Changing a minibinder against aminoacyl-tRNA hydrolase, one residue at a time

The target was aminoacyl-tRNA hydrolase.

Target sequence: MKTRMYCVVNQYIAGIHAGIQSAHAMTEVFLDYPQRRNKASNLLWDWADSDKTMIVLNGGYQSNLQDLCSKLSILSGTYPWAFFCEEHDALNGAMTAVAVVLPEYMYNPQYMEVTDLVYRPGQLVGPQIANQYRDELGNVIHNYTQTEKDLITMIKSFRLKGE

Starting minibinder: MPRKVWRFTLSDKEAAESFLKRHSNFFAKQLSPGDRVVLNYVDDDGRPMRLVVELVRSGPLEFRVVSEEEITEEEFEEDEE

Predicted starting complex, target first:
């Protein structure tokens, strides 16, 4: 199964420093999951043994990163994650980066068909993540929780760092 | 104010024990005395464990152990909605 590490960086971190803070957050992930013991640590090491794909996003303000951490902490039994905060006078100890490893169904979700949506007069209904992720044969691969849908929506709201 | 509870899942006991120290600046800013951190991990025998600590003070940062217990796999996973 394809995997990616998403590194969400504080908007005040510019240029090469976004890569440095991403490396700090990745270091924290491996310190939190140093060996295969559970679902989350197995996913991390599957990523490390194979894809190693990293996506660096602009996460906005520290409060946005803290909201991201709140969702990740709920899901941390499944998706390995960590955060990094500076300790010295740089940025007054602010959270600079958050890293998480996600499988494909968490970064390329499927959306509900238009015929499955309910329309009301005067109400706009945007794309809704389908409740189930299915493979090419139609087999159910994953059933989403609401927190998982909220995480996907939040991560997709961030732009690539540098854009 | 309601007591805040932060929850984290880590791979093993060593990671859980080092975690509070590695993030001491974060916890000093985010927690007040009485707030708790829950650290779920899997021990050397493959047992799912829950360590609960409570902040005693933030300068210097000090936690006390409230409990450290084996939990069921269902309890280990229930922190996901």
């Amino acid at each position: 199964m394809k995997t990616r590490m998403y590194c969400v960086v504080n908007q005040y971190i510019a240029g090469i420093h976004a890569g440095i803070q991403s490396a700090h957050a990745m270091t924290e992930v491996f310190l939190d999951y140093p060996q295969r013991r559970n679902k989350a640590s197995n996913l991390l090491w599957d990523w490390a043994d194979s894809d190693k794909t990293m996506i660096v996003l602009n996460g906005g303000y520290q409060s946005n990163l803290q909201d991201l951490c709140s969702k990740l902490s709920i899901l941390s039994g499944t998706y390995p994650w960590a955060f990094f905060c500076e300790e010295h006078d740089a940025l007054n100890g602010a959270m600079t980066a958050v890293a998480v490893v996600l499988p494909e169904y968490m970064y390329n979700p499927q959306y509900m068909e238009v015929t499955d949506l309910v329309y009301r007069p005067g109400q706009l209904v945007g794309p809704q993540i389908a409740n189930q992720y299915r493979d090419e044969l139609g087999n159910v691969i994953h059933n989403y929780t609401q927190t998982e849908k909220d995480l996907i929506t939040m991560i997709k709201s961030f732009r690539l760092k540098g854009e | 104010m309601p007591r805040k509870v932060w929850r984290f899942t880590l791979s093993d006991k060593e990671a859980a024990e080092s975690f509070l120290k590695r993030h001491s600046n974060f916890f000093a800013k985010q927690l007040s005395p009485g707030d708790r951190v829950v650290l779920n991990y899997v021990d050397d025998d493959g047992r799912p464990m829950r360590l609960v600590v409570e902040l005693v003070r933030s300068g210097p940062l000090e936690f006390r152990v409230v409990s450290e217990e084996e939990i069921t796999e269902e309890e280990f996973e229930e922190d996901e909605e």

Every structure and binding effect described here was computed, not measured.

For binding to the target, Glu77Asp was predicted to be harmful. Either side chain, in the binder's second helix, only grazed target Lys39. The losses lay elsewhere, including binder Asp44's salt bridge to target Arg37, so the effect may have been indirect. The starting sequence remained the working design.

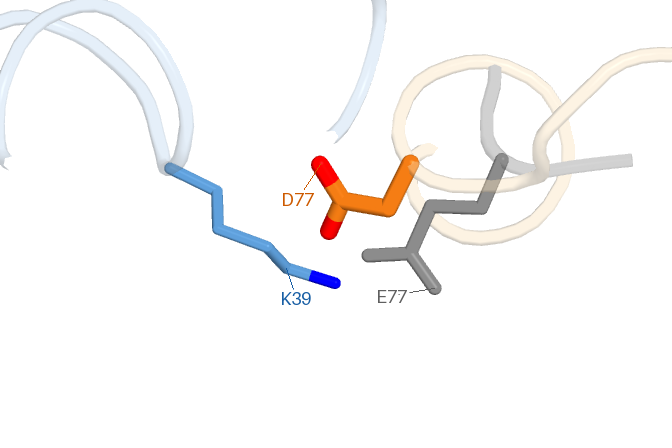
Glu77Asp near target Lys39, with the old side chain gray, the new one orange and target residues blue. The close-ups each come from a single predicted structure, whose polar contacts are dashed; the text follows the consensus of the predictions, so the two can differ.

The model said Ser11Trp greatly weakened the interface, and it was dropped. This loop serine had made a backbone hydrogen bond with target Asp32 and rested against Tyr33 and Arg37. With tryptophan, the binder could not be placed reliably, perhaps because the site had no room for the rings.

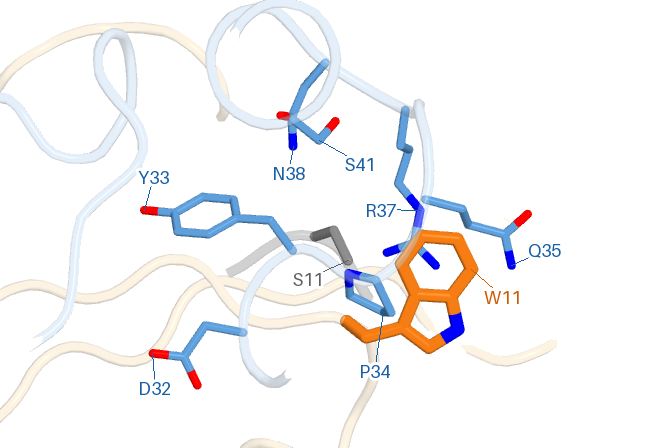
Ser11Trp beside target Asp32, Tyr33, Arg37 and their neighbors.

The binder carrying Thr9Tyr was predicted to underperform the working design and was set aside. Tyrosine kept this loop position's backbone bonds to target Tyr33 and Ser76 but lost the side-chain hydrogen bond to Ser76. Its hydroxyl probably sat too far out to replace threonine's.

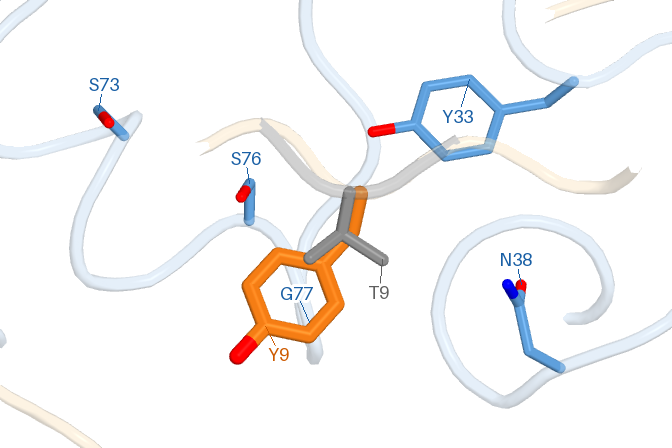
Thr9Tyr among target Tyr33, Asn38, Ser76 and Gly77.

Asp43His was predicted to hurt binding and was not kept. In the binder's second strand, Asp43 and Val42 had both hydrogen-bonded to target Arg37 through their backbones. Histidine left only a glancing contact and neither bond, suggesting that the acid had helped hold this strand near the positive arginine.

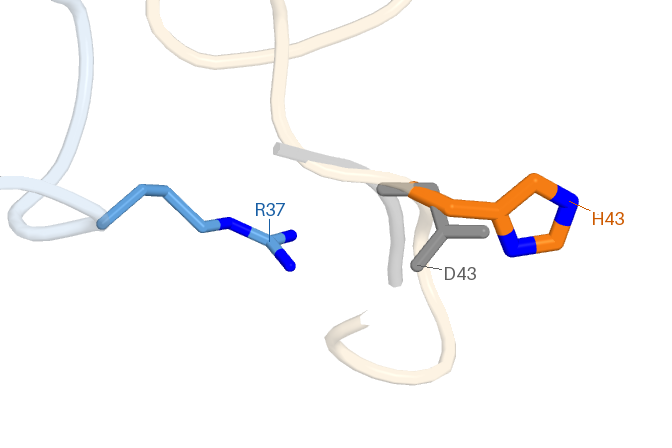
Asp43His next to target Arg37.

In the model, Asp12Thr strengthened the interface, and it entered the working design. The loop aspartate had hydrogen-bonded to and leaned on target Gln35. Threonine gave up that bond but packed against Pro34, Gln35 and Arg37, while binder Ser11 gained a hydrogen bond to the Gln35 backbone. A compact, uncharged side chain seemed to fit this target loop more closely.

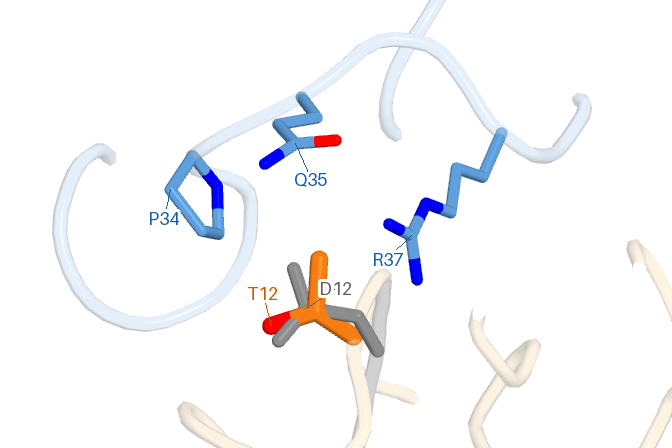
Asp12Thr with target Pro34, Gln35 and Arg37.

With Leu10Pro, the binder was predicted to outperform the working design, which it replaced. Leucine had packed against target Asp32 and made a backbone bond to Asn38, whereas proline only brushed them. Binder Thr9 lost some contacts, but Trp6 reached target Ser70 and Ser73, and Arg7 bonded to Ser76. Proline restricts the backbone, so it may have shaped the loop to seat the preceding strand.

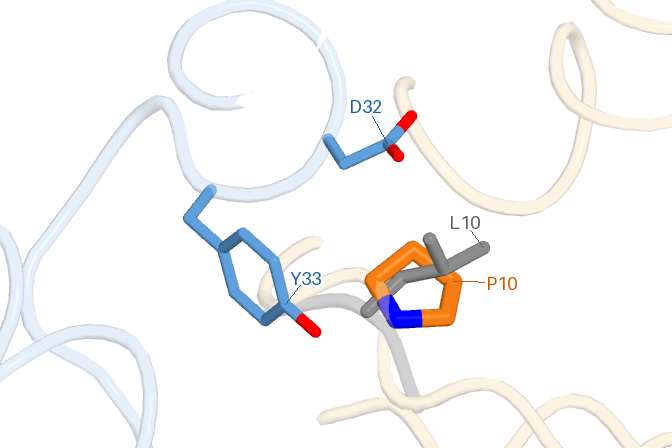
Leu10Pro near target Asp32 and Tyr33.

Phe26Val was harmful to predicted binding and was discarded. From the binder's first helix, phenylalanine had packed against target Phe83 and Met95. Valine touched Phe83 and Cys85 instead, and binder Trp6 came away from target Cys69, Ser70 and Ser73. Valine was probably too short to span this hydrophobic patch.

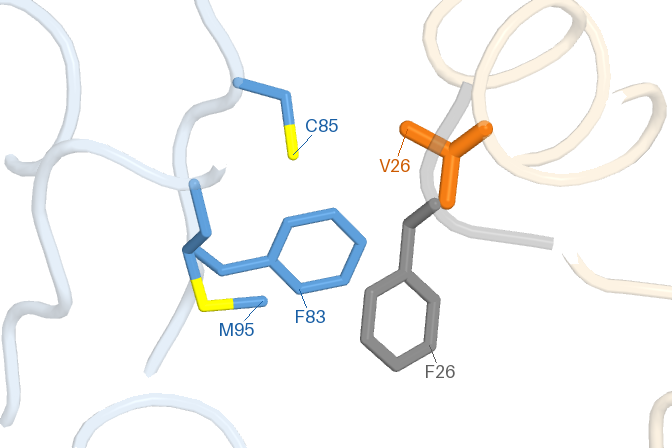
Phe26Val facing target Phe83, Cys85 and Met95.

The model found that Phe8Ala left the interface about as strong, and the working design kept phenylalanine. Its ring, on the binder's first strand, had lain against target Trp81 and Phe83, while alanine merely skimmed Ser76. Binder Trp6 left Ser70 and Ser73 for those same aromatic residues, which may have made up the loss.

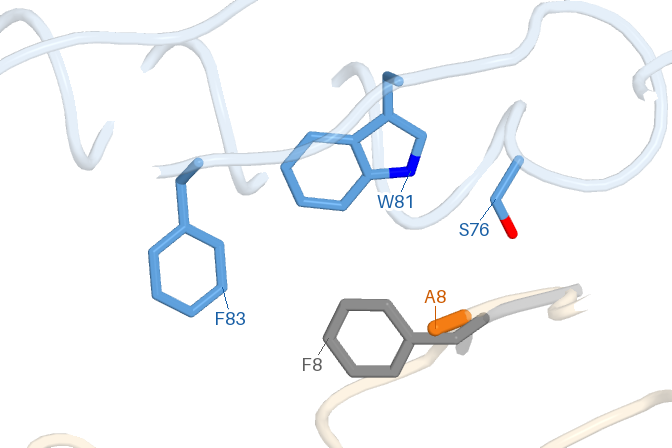
Phe8Ala with target Ser76, Trp81 and Phe83.

The Ser11Leu binder fell far behind the working design in predicted binding and was rejected. Leucine kept the backbone bond with target Asp32 and added packing against Arg37 and Ser41, but could not make serine's hydrogen bond to the Gln35 backbone. Binder Thr9 also lost its bonds to target Tyr33 and Asn38. Together with tryptophan, this suggested a position suited to a small, polar residue.

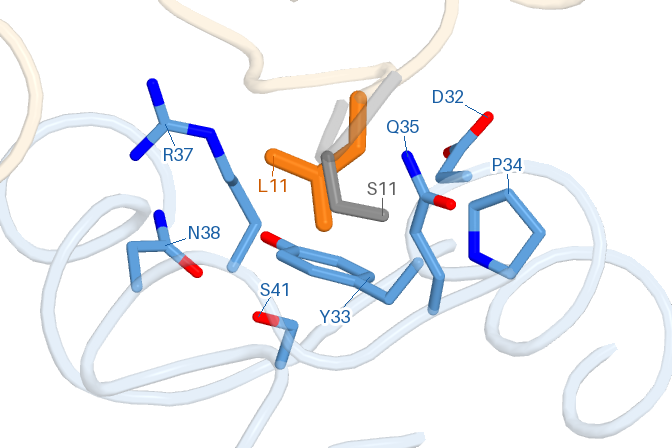
Ser11Leu beside target Asp32, Tyr33, Gln35, Arg37 and Ser41.

Thr9Leu was predicted to be very harmful to binding and was dropped. By now, threonine was hydrogen-bonding to target Tyr33, Asn38 and Ser76. Leucine made none of those bonds and simply rested on Ser76 and Gly77. As with tyrosine, extra bulk seemed a poor substitute for a hydroxyl close to the backbone.

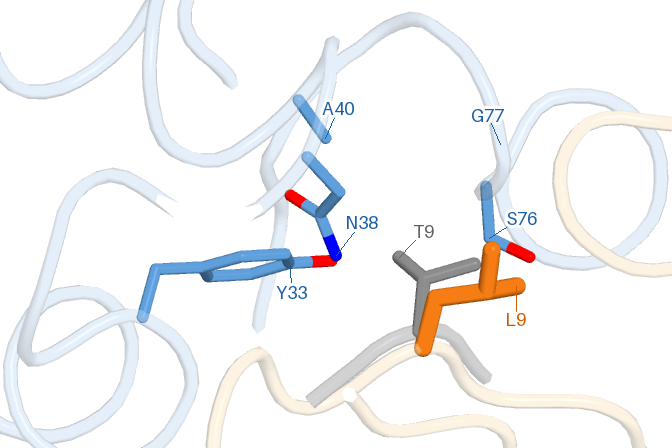
Thr9Leu among target Tyr33, Asn38, Ser76 and Gly77.

According to the model, Phe26Ile weakened the interface sharply, so phenylalanine stayed. Like valine, isoleucine traded target Met95 for Cys85 and cost binder Trp6 its contacts with the target helix. Being hydrophobic was apparently not enough without the ring's reach and flat shape.

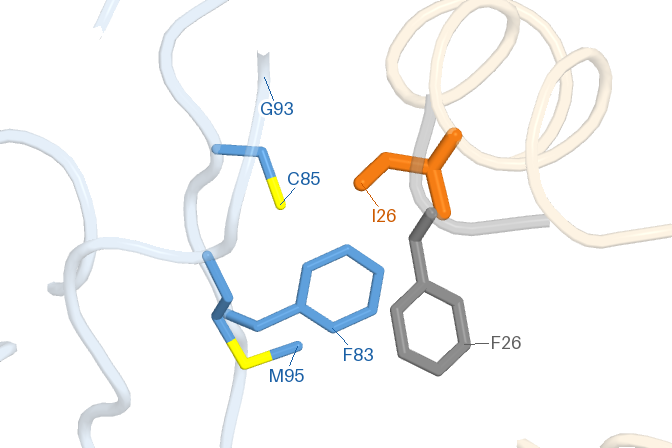
Phe26Ile facing target Phe83, Cys85 and Met95.

The binder carrying Glu80Tyr was predicted to beat the working design and took its place. Near the binder's C-terminus, glutamate had formed a salt bridge with target Lys39 and touched Gly77. Tyrosine lost the bridge and lay against Ser76 and Gly77. A ring covering these small residues may have been worth more than a likely exposed charge pair.

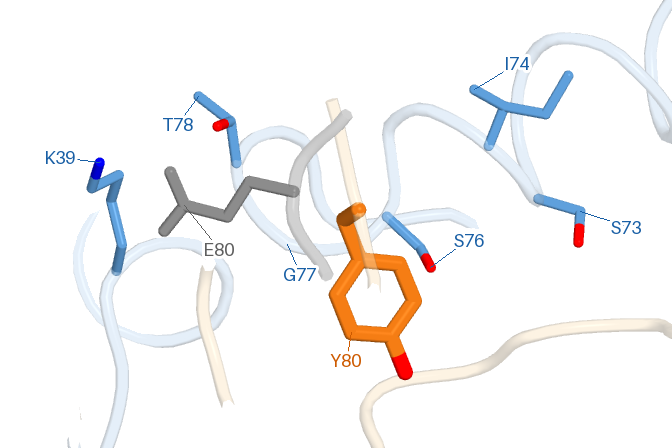
Glu80Tyr with target Lys39, Ser76, Gly77 and nearby residues.

For predicted binding, Phe19Ile was beneficial, and it was carried forward. Both side chains packed against target Asp32 from the binder's first helix. Elsewhere, binder Glu77 gained a salt bridge to target Lys39, while binder His23 lost contacts with target Glu28 and Asp32. These mixed shifts did not clearly explain the gain.

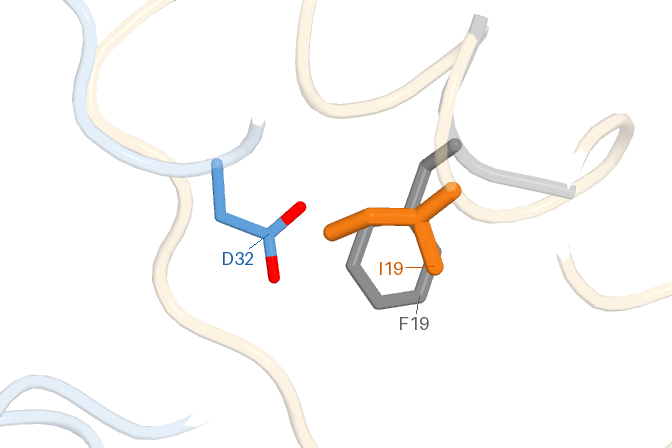
Phe19Ile against target Asp32.

In the model, Asp79Pro made little difference to the strength of the interface, and it was not adopted. Neither residue, in the binder's second helix, made lasting contact with the target. Binder Tyr80 let go of target Gly77, and binder Glu81 of target Ile74, hinting that the tail's exact placement was not critical.

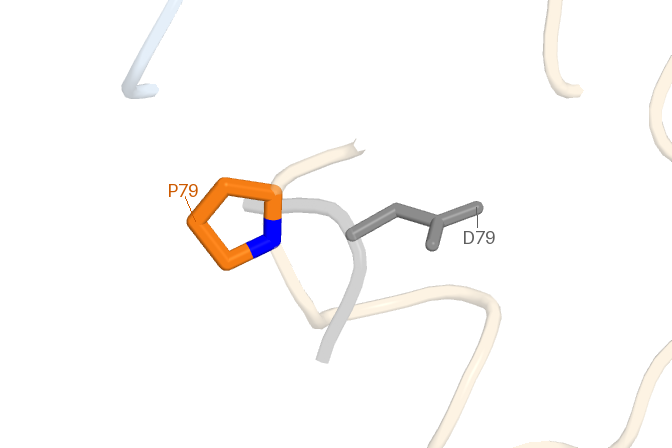
Asp79Pro, with no target residue close enough to draw.

Tried again on the updated binder, Glu77Asp was predicted to outperform the working design and was kept. The shorter aspartate lost the salt bridge to target Lys39 and found no steady partner, so the contacts did not explain the gain. The reversal from the first step suggested that its effect depended on the rest of the binder.

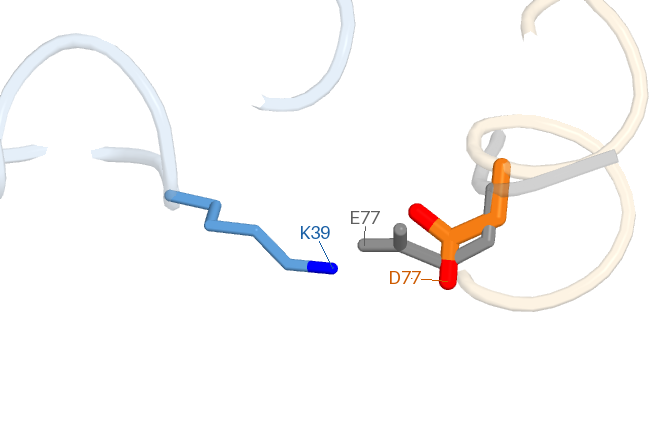
Glu77Asp near target Lys39.

Phe26Ile, also repeated on the updated binder, was predicted to harm binding and was dropped. Isoleucine again reached target Phe83 and Cys85 but not Met95, and binder Trp6 again left the target helix. The penalty was smaller than before, but the ring still seemed the better fit.

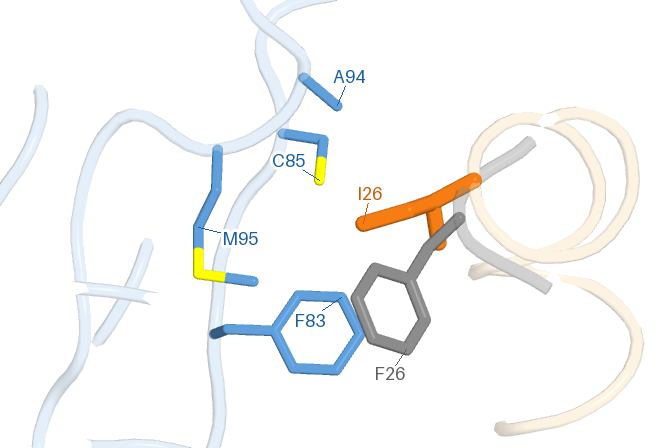
Phe26Ile facing target Phe83, Cys85, Ala94 and Met95.

The model said Lys29Glu left the interface about as strong, and lysine was retained. From the binder's first helix, it had touched target Asn92 and hydrogen-bonded to its backbone. Glutamate made no lasting contact, so that bond probably contributed little.

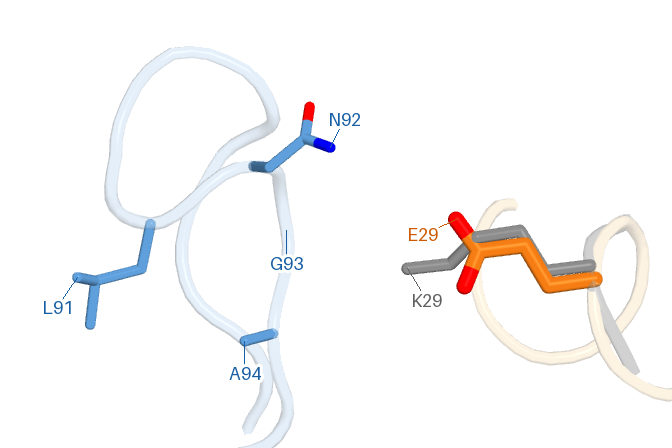
Lys29Glu near target Leu91, Asn92, Gly93 and Ala94.

The best design overall carried Leu10Pro, Asp12Thr, Phe19Ile, Glu77Asp and Glu80Tyr. It was predicted to bind far better than the starting minibinder, with a confidently modelled interface.

Final sequence: MPRKVWRFTPSTKEAAESILKRHSNFFAKQLSPGDRVVLNYVDDDGRPMRLVVELVRSGPLEFRVVSEEEITEEEFDEDYE

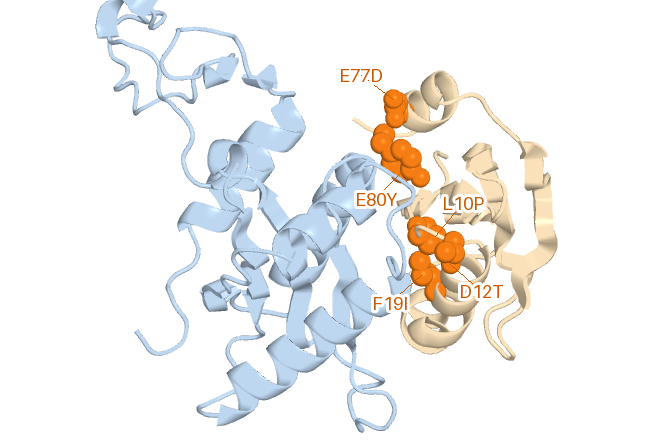
The final complex, with the target pale blue, the binder pale orange and side chains that differ from the start as orange spheres.

The predictions favored a binder that followed the target's loop from Asp32 to Asn38 with small polar residues. That meant Thr9 and Ser11 for hydrogen bonds, Thr12 for close packing and Pro10, probably for shape. Binder residues 42 to 44 held target Arg37, with aspartate preferred over histidine at 43. Binder Arg22 paired with target Glu28 and Asp32, though it was never varied.

On the target's hydrophobic patch, the predictions favored phenylalanine at binder position 26, spanning Phe83 and Met95. Binder Phe8 covered target Trp81 and Phe83 but appeared dispensable when Trp6 could step in. Isoleucine at 19, tyrosine at 80 and, in the later sequence, aspartate at 77 were also preferred, while positions 29 and 79 tolerated the changes tried.

The changes to avoid, by these predictions, were bulky side chains at 9 or 11 and valine or isoleucine at 26. Salt bridges to target Lys39 did not appear worth protecting, since both mutations that removed one improved predicted binding.